Designing a minibinder against an AcrR family regulator

A tryptophan stands out in this binding site, offering both a broad aromatic face and a hydrogen-bond donor. It belongs to the target, an AcrR family transcriptional regulator from Negativicoccus succinicivorans, whose helices meet the strands and loops of a 72-residue minibinder. All structures and binding effects here are computed, and none was measured.

Target sequence: MKDKILKTAEKVITRRGTKFTMDELAAALNMSKRTLYEQFASKEELIETIFLVRMDRWEEYHHKLMEDAEIPVERFLHDYFIPSSKDYTIVTSELLGLLLRHYPNVKEKLLARSENEWERLEAYLTRQKEAGNIETPDIQVLIFILQSLMVFATSKYVENNDAKQYMKSLEDSIAVVLTGILPKK

Starting binder: NDDDNLIIFREKDPDAELTIVYDKDTGHIRIVLLFFNKDGRPLFVIFIIISEDGEVQVFQLGPGFLAISFDD

Co-folded model of the target and the binder:
Amino acid sequence: MKDKILKTAEKVITRRGTKFTMDELAAALNMSKRTLYEQFASKEELIETIFLVRMDRWEEYHHKLMEDAEIPVERFLHDYFIPSSKDYTIVTSELLGLLLRHYPNVKEKLLARSENEWERLEAYLTRQKEAGNIETPDIQVLIFILQSLMVFATSKYVENNDAKQYMKSLEDSIAVVLTGILPKK
Amino acid sequence: NDDDNLIIFREKDPDAELTIVYDKDTGHIRIVLLFFNKDGRPLFVIFIIISEDGEVQVFQLGPGFLAISFDD
């Protein structure tokens, strides 16, 4: 029930943008407005849940990569930072307006979950170092370098006009980091 | 130069930075939302391109950088 409501809501947002109404959503679902409100007490709660489910998917993708013993660390870092599927994105162009304006609980959760995911990556890389799969003197420095790539990409993107070039530059930057931390031989 | 990109800054939420740039060469509007932890380290970035015809592209970078679909 809730999953169908959330999927339909994202489609309505695609058509109507941030101005969609709960009446429009109920009509798209062929349900009464009362039945819809029994599942989601407000438009605000519905929108917050859309983002929370997307954050859950994003975290589950990380978890799957970190727990897969068959993925070597060099493949992990590539797939972790250059995802194979956009199904794990939190923000789409359709959802952007909602994120920016009206829902501070979503921003708070995004910040907290993002910090937690950096901590989980740090823990994963620490285990990889302990296992001998990477060589770096300081995991905190490695994390700082990875975080700093986001600022570099931001600056380069503002300066240049080619989004695909930026994503390529980020991918190449991660590859350079990998060559610096993989064991010789 | 006359490479005057209009930058509209909206600091400062303590944990976020918004930069808006008009790129006069392409006619694109570029928006960067950069989120920080309390130590000033970036946690998550959203890039947005709004093309001259109004098409919107969104890019998401953070822990587990995620590809963002281009709008059709």

Each variant is made from the baseline, the best design so far. Mutated residues are always the binder's.

Binder Ile48, in strand 4, rests on target Leu96, and Phe59, in strand 5, on target Ala163 and Met167. Say we introduce Ile48→Met and Phe59→Trp: gain, loss, or no real change in predicted binding?

Prediction: A large gain, and this becomes the baseline. Met48 keeps target Leu96, adds Ser93 and makes a backbone hydrogen bond to Tyr157, while Trp59 only grazes the target. The binder also shifts, bringing its Leu34 onto target Met150, so the benefit may lie in the overall fit.

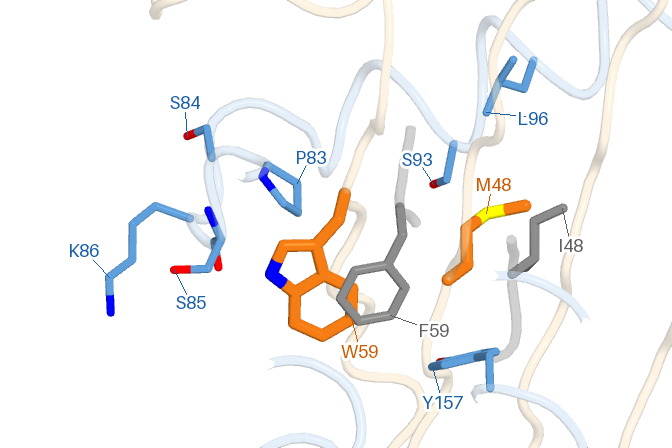
Phe59→Trp and Ile48→Met, old side chains in gray and new in orange, with target residues including Ser93, Leu96 and Tyr157 in blue. Here and below, any dashes link polar atoms that lie close in one sampled model; the text counts only contacts that most of the models share.

Binder Arg10, in strand 1, has no steady contact. Leu43, in strand 4, lies against target Leu111, Ser114 and Glu115, its backbone hydrogen-bonded to Trp118. True or false: Arg10→Met with Leu43→Asp would favor modelled binding?

Prediction: False; it would strongly disfavor binding. No reliable binding arrangement emerges. A likely cause is the cost of burying a negative charge beside target Leu111 and Glu115.

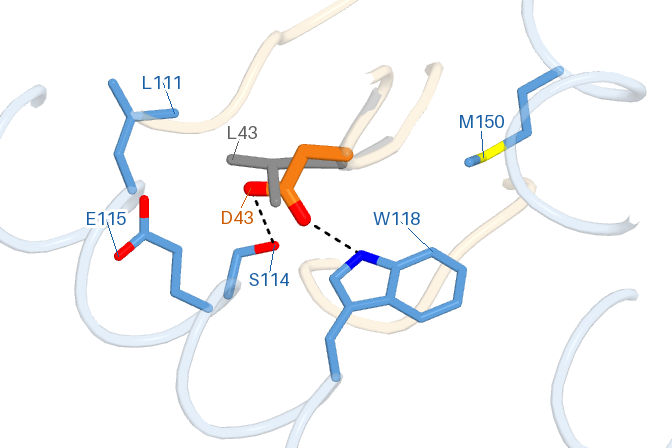
Leu43→Asp with target Leu111, Glu115 and Trp118.

Binder Asp23, in strand 2, brushes target Asn161. Arg30, in strand 3, leans on target Tyr157 and hydrogen-bonds to the backbone of Tyr157 and Asn160. Does predicted binding rise after Asp23→Val and Arg30→His?

Prediction: No, it falls sharply. Val23 stays marginal, and His30 bonds to target Tyr157 and Asn161 in a shifted pose. Histidine may be too short to reproduce arginine's bonds to the target backbone.

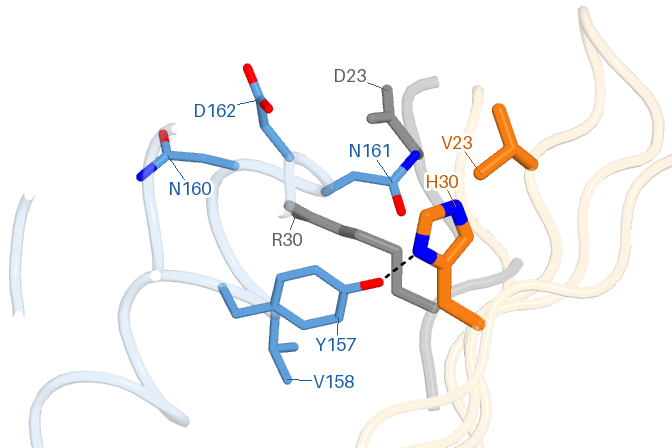
Arg30→His and Asp23→Val with target Tyr157, Asn160 and Asn161.

Binder Leu33, in strand 3, touches target Leu100, while Leu43 sits against target Leu111, Ser114 and Glu115. Is the Leu33→Tyr, Leu43→Trp variant expected to bind less well than the baseline?

Prediction: Yes, less well. Tyr33 adds target Leu99, and Trp43 trades target Leu111 for packing against Trp118. The binder moves, suggesting that one or both rings are awkward to accommodate.

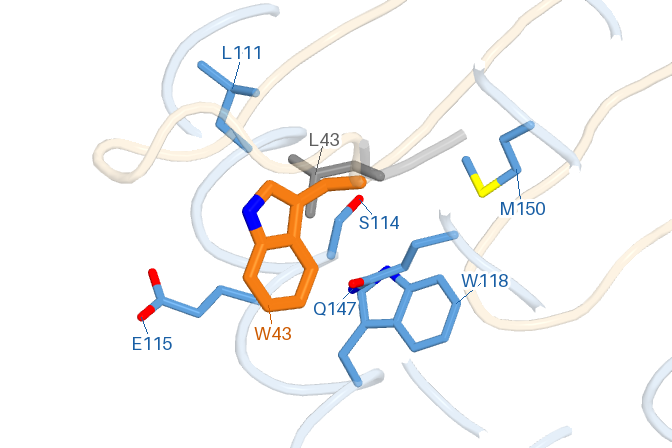
Leu43→Trp with target Leu111, Ser114 and Trp118.

Binder Pro42, in a loop, nestles against target Gln147, Met150 and Val151, and Phe47, in strand 4, against target Tyr157 and Tyr166. If Pro42→Val and Phe47→Val were the only differences, would computed binding remain the same?

Prediction: No, it would decrease. The pose shifts, leaving Val42 with only target Val151 and Val47 with target Thr154. Losing proline's rigidity or the aromatic packing could explain it.

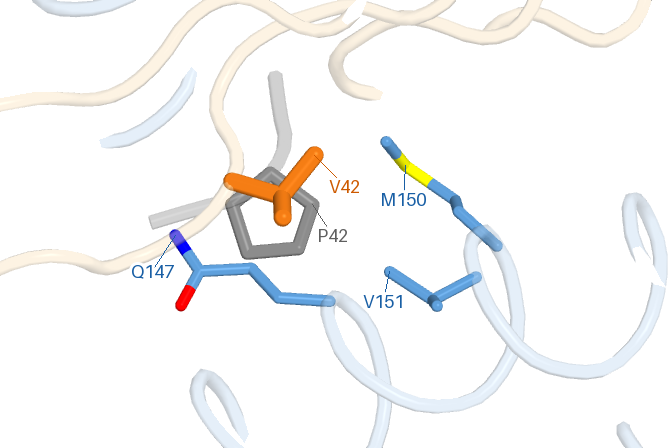
Pro42→Val with target Gln147, Met150 and Val151.

Binder Leu61, in strand 5, contacts target Phe81, Met150 and Leu170. Phe65, in a loop, contacts target Phe51, Met55, Leu96, Leu99 and Leu110. Do Leu61→Phe and Phe65→Pro leave predicted affinity unchanged?

Prediction: No, affinity increases, and both mutations enter the baseline. In a shifted pose, Phe61 adds target Ile174, Pro65 retains target Phe51 and Leu110, and binder Arg10 forms a salt bridge with target Glu159. The ring may fill its hydrophobic patch better, or proline may steady the loop.

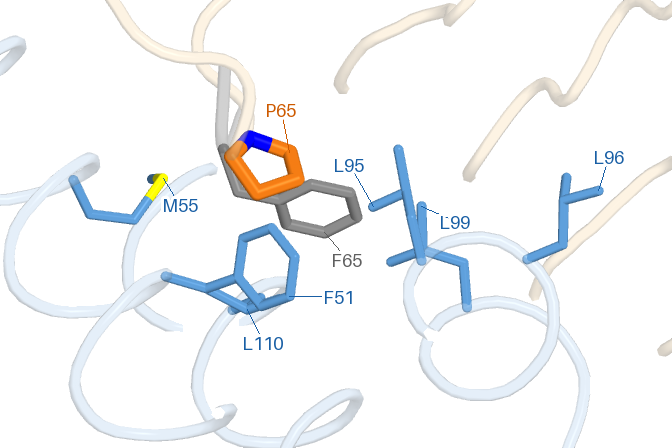
Phe65→Pro with target Phe51, Met55 and Leu110.

Binder Val32, in strand 3, meets target Thr154 and Val158, while Phe61 meets target Phe81, Met150, Leu170 and Ile174. Say we make Val32→Ala and Phe61→Met: gain, loss, or no real change in modelled binding?

Prediction: No real change, so the baseline stays. The binder resettles with Ala32 on target Tyr157 and Met61 on target Phe81, Leu149, Met150 and Ala153. One set of hydrophobic contacts apparently substitutes for another.

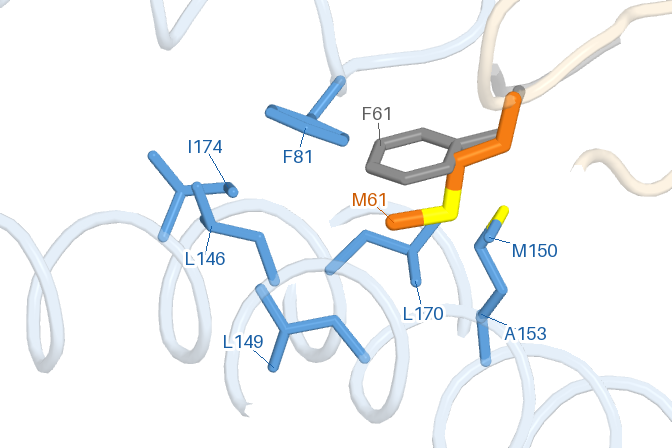
Phe61→Met with target Phe81, Leu149, Met150 and Leu170.

In the binder's tail, Ile68 lies on target Arg57, Trp58 and Pro83, and Ser69 skims target Lys86 and Asp87. True or false: Ile68→Leu with Ser69→Trp would favor predicted binding?

Prediction: False; binding would be essentially unaffected, and neither is kept. Leu68 makes only glancing contact and Trp69 finds no steady partner. New packing by binder Pro63 and Leu66 may compensate.

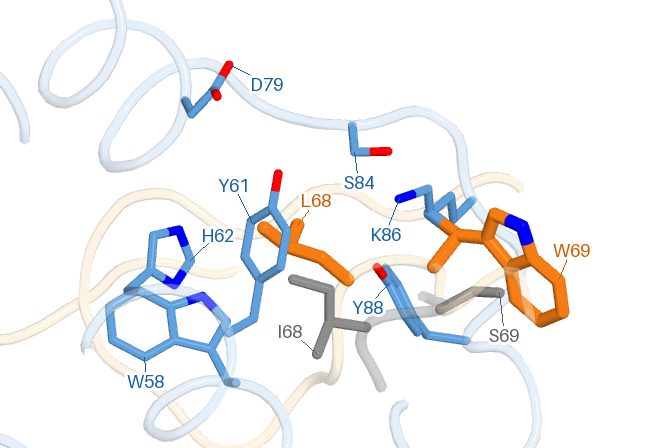
Ile68→Leu and Ser69→Trp with target Trp58, Ser84, Lys86 and Tyr88.

Binder Asn37, in a loop, hydrogen-bonds to target Glu115, and Pro65 touches target Phe51 and Leu110. Does computed binding rise after Asn37→Ser and Pro65→Ala?

Prediction: No, it falls steeply. Ser37 touches target Glu115 without the hydrogen bond, and Ala65 moves to target Met55 and Trp58 as the pose changes. The missing bond and a looser loop may both contribute.

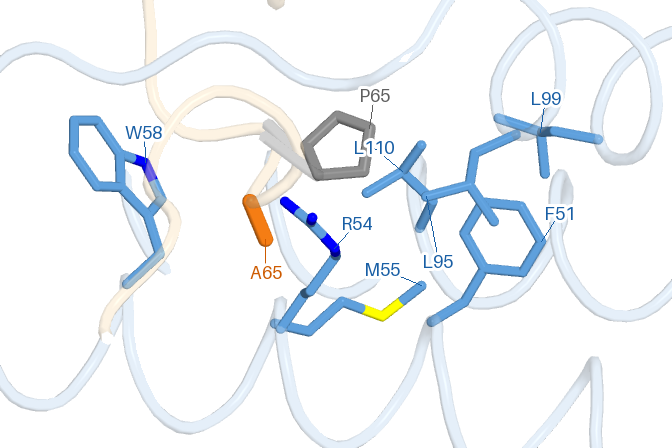
Pro65→Ala with target Phe51, Met55, Trp58 and Leu110.

Binder Arg41 lies along target Phe144 and Gln147, and its loop neighbor Pro42 against target Gln147, Met150 and Val151. Is the Arg41→Lys, Pro42→Ile variant expected to bind less well than the baseline?

Prediction: Yes, less well. Lys41 loses target Phe144 and scarcely reaches Gln147. Ile42 keeps a backbone hydrogen bond to target Gln147 but no longer packs against it. The original pair probably fits this helix more closely.

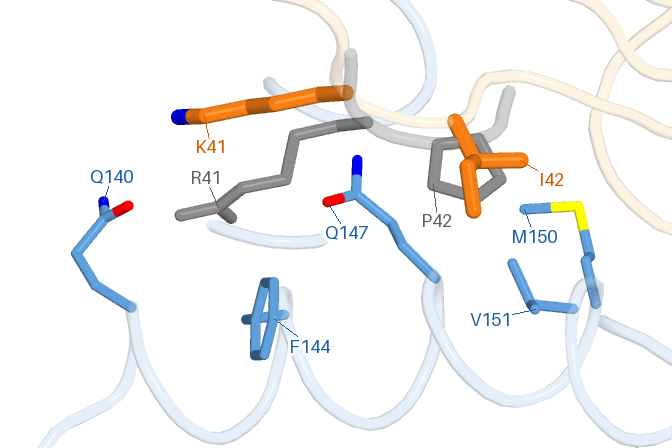
Pro42→Ile and Arg41→Lys with target Phe144, Gln147 and Met150.

Binder Val21, in strand 2, just reaches target Val158, and Asn37 hydrogen-bonds to target Glu115. With Val21→Tyr and Asn37→Tyr as the only differences, would modelled binding remain the same?

Prediction: No, it would decrease greatly. Tyr21 merely brushes target Thr154, and Tyr37 lies against target Glu115 and Trp118 with no hydrogen bond. Added bulk seems a poor substitute for that polar contact.

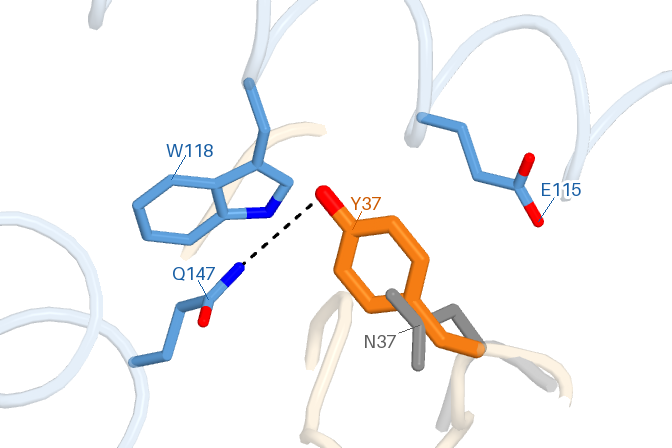
Asn37→Tyr with target Glu115, Trp118 and Gln147.

Binder Arg41 covers target Phe144 and Gln147, and Leu43 covers target Leu111, Ser114 and Glu115. Do Arg41→Asn and Leu43→Arg leave predicted affinity intact?

Prediction: No, affinity drops sharply, and the binder cannot be placed with confidence. Together with the aspartate variant, this suggests that position 43 tolerates neither charge, though each came with a second mutation.

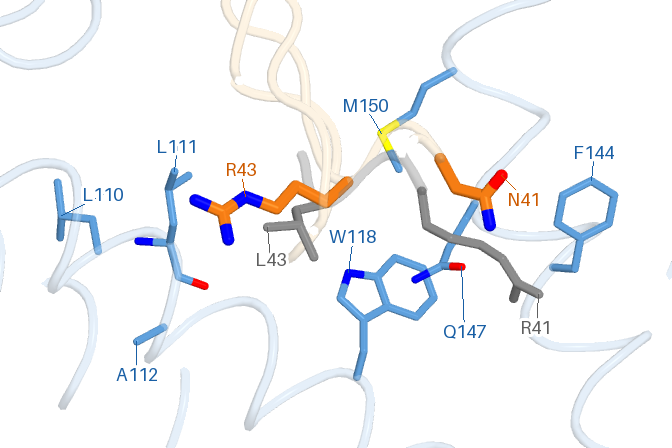
Leu43→Arg and Arg41→Asn laid onto the baseline's pose, with target Leu111, Trp118, Phe144 and Gln147.

In binder strand 4, Phe47 contacts target Val158, Ala163 and Tyr166, and Ile49 grazes target Ala163. Say we build in Phe47→Tyr and Ile49→Leu: gain, loss, or no real change in computed binding?

Prediction: No real change, and the baseline stands. Tyr47 keeps target Ala163 and Tyr166, and Leu49 settles on target Ala163. These conservative swaps seem to preserve the packing that matters.

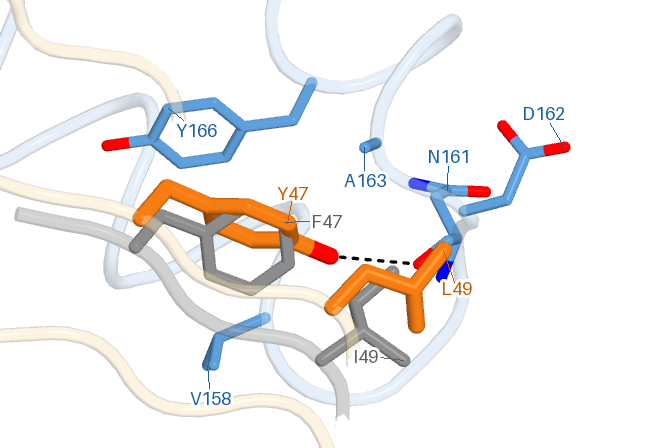
Phe47→Tyr and Ile49→Leu with target Val158, Ala163 and Tyr166.

Binder Arg30 now hydrogen-bonds to target Asn161 and the backbone of Val158, while Trp59 rests on target Met167. True or false: Arg30→His with Trp59→Ile would favor predicted binding?

Prediction: False; it would disfavor binding. The pose shifts, with Ile59 on target Ala163 and Met167. His30 bonds to target Tyr157 but again misses the target backbone, which suggests that arginine's reach matters.

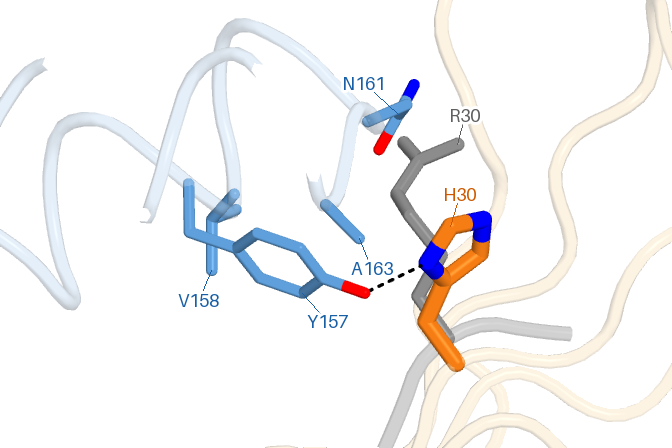
Arg30→His with target Tyr157, Val158 and Asn161.

Binder Asn37 bonds to target Glu115, and Pro42 fits against target Gln147, Met150 and Val151. Does modelled binding rise after Asn37→Arg and Pro42→Tyr?

Prediction: No, it falls. Arg37 forms salt bridges with target Glu108 and Glu115, and Tyr42 adds target Ser148, so the local contacts do not explain the loss. Removing proline may leave the loop less well organized.

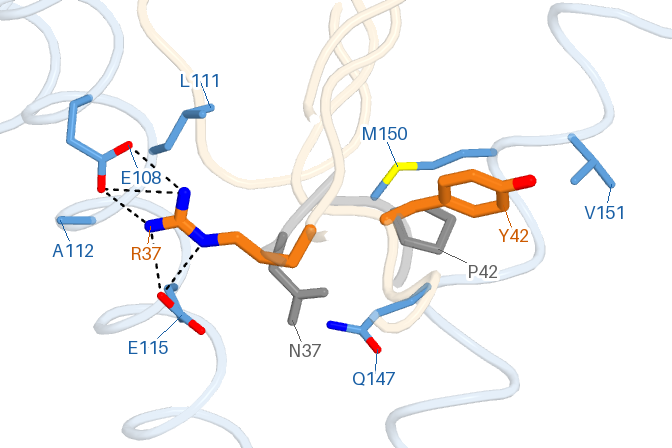
Pro42→Tyr and Asn37→Arg with target Glu108, Glu115, Gln147 and Met150.

Binder Val21 lightly touches target Val158. Pro63, in a loop, sits against target Ser114, Glu117 and Trp118. Is the Val21→Met, Pro63→Thr variant expected to bind less well than the baseline?

Prediction: Yes, less well. Met21 packs against target Val158. Thr63 keeps a backbone hydrogen bond to target Ser114 but leaves Trp118 for Trp58 and His62. Proline's ring may suit this spot better.

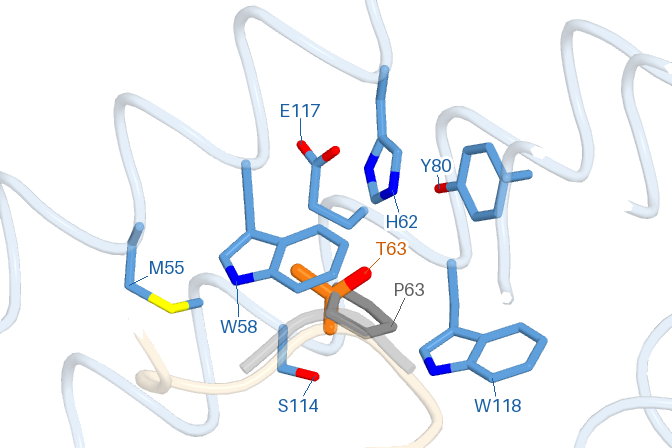
Pro63→Thr with target Trp58, His62, Ser114 and Trp118.

Binder Ala16, in strand 2, has no lasting contact, and Trp59 touches target Met167. If Ala16→Leu and Trp59→Met were the only differences, would predicted binding remain the same?

Prediction: No, it would increase, and both are kept. Leu16 reaches target Leu100, and Met59 lies on target Ala163. Leucine plausibly extends the hydrophobic interface, though the two effects cannot be separated.

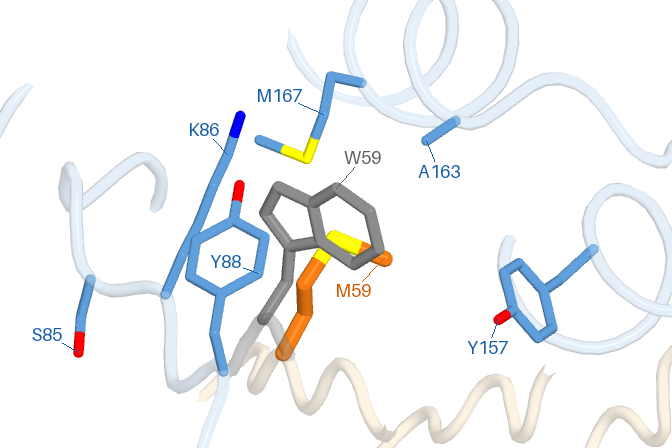
Trp59→Met with target Tyr157, Ala163 and Met167.

That variant is the best overall and is predicted to bind far better than the start. It carries Ala16→Leu, Ile48→Met, Phe59→Met, Leu61→Phe and Phe65→Pro.

Final binder: NDDDNLIIFREKDPDLELTIVYDKDTGHIRIVLLFFNKDGRPLFVIFMIISEDGEVQVMQFGPGPLAISFDD

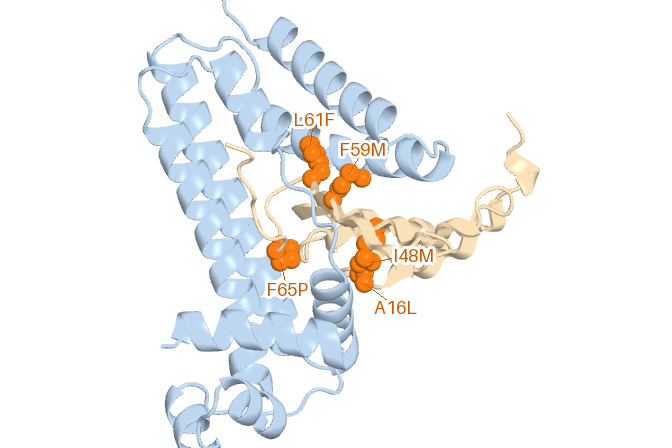
The final complex, with the target pale blue, the binder pale orange and side chains that differ from the start as orange spheres.

What does this target want from a binder? Mutations came in pairs, so each position's preference is an inference. The predictions favor a hydrophobic strand surface: leucine at binder position 43 beside target Leu111, phenylalanine or methionine at 61 against target Phe81 and Met150, and an aromatic ring at 47 against target Tyr166. Leucine at 16, on target Leu100, and methionines at 48 and 59 accompany predicted gains.

Around that surface, they favor binder prolines at 42, 63 and 65, Arg30 reaching the target backbone near Tyr157, Asn37 bonding to target Glu115, and Arg41 lying along target Phe144. Binder positions 68 and 69 appear tolerant. The predictions disfavor charge or a bulky ring at 43, histidine at 30, and replacing Asn37 or those prolines, even when the substitute makes additional contacts.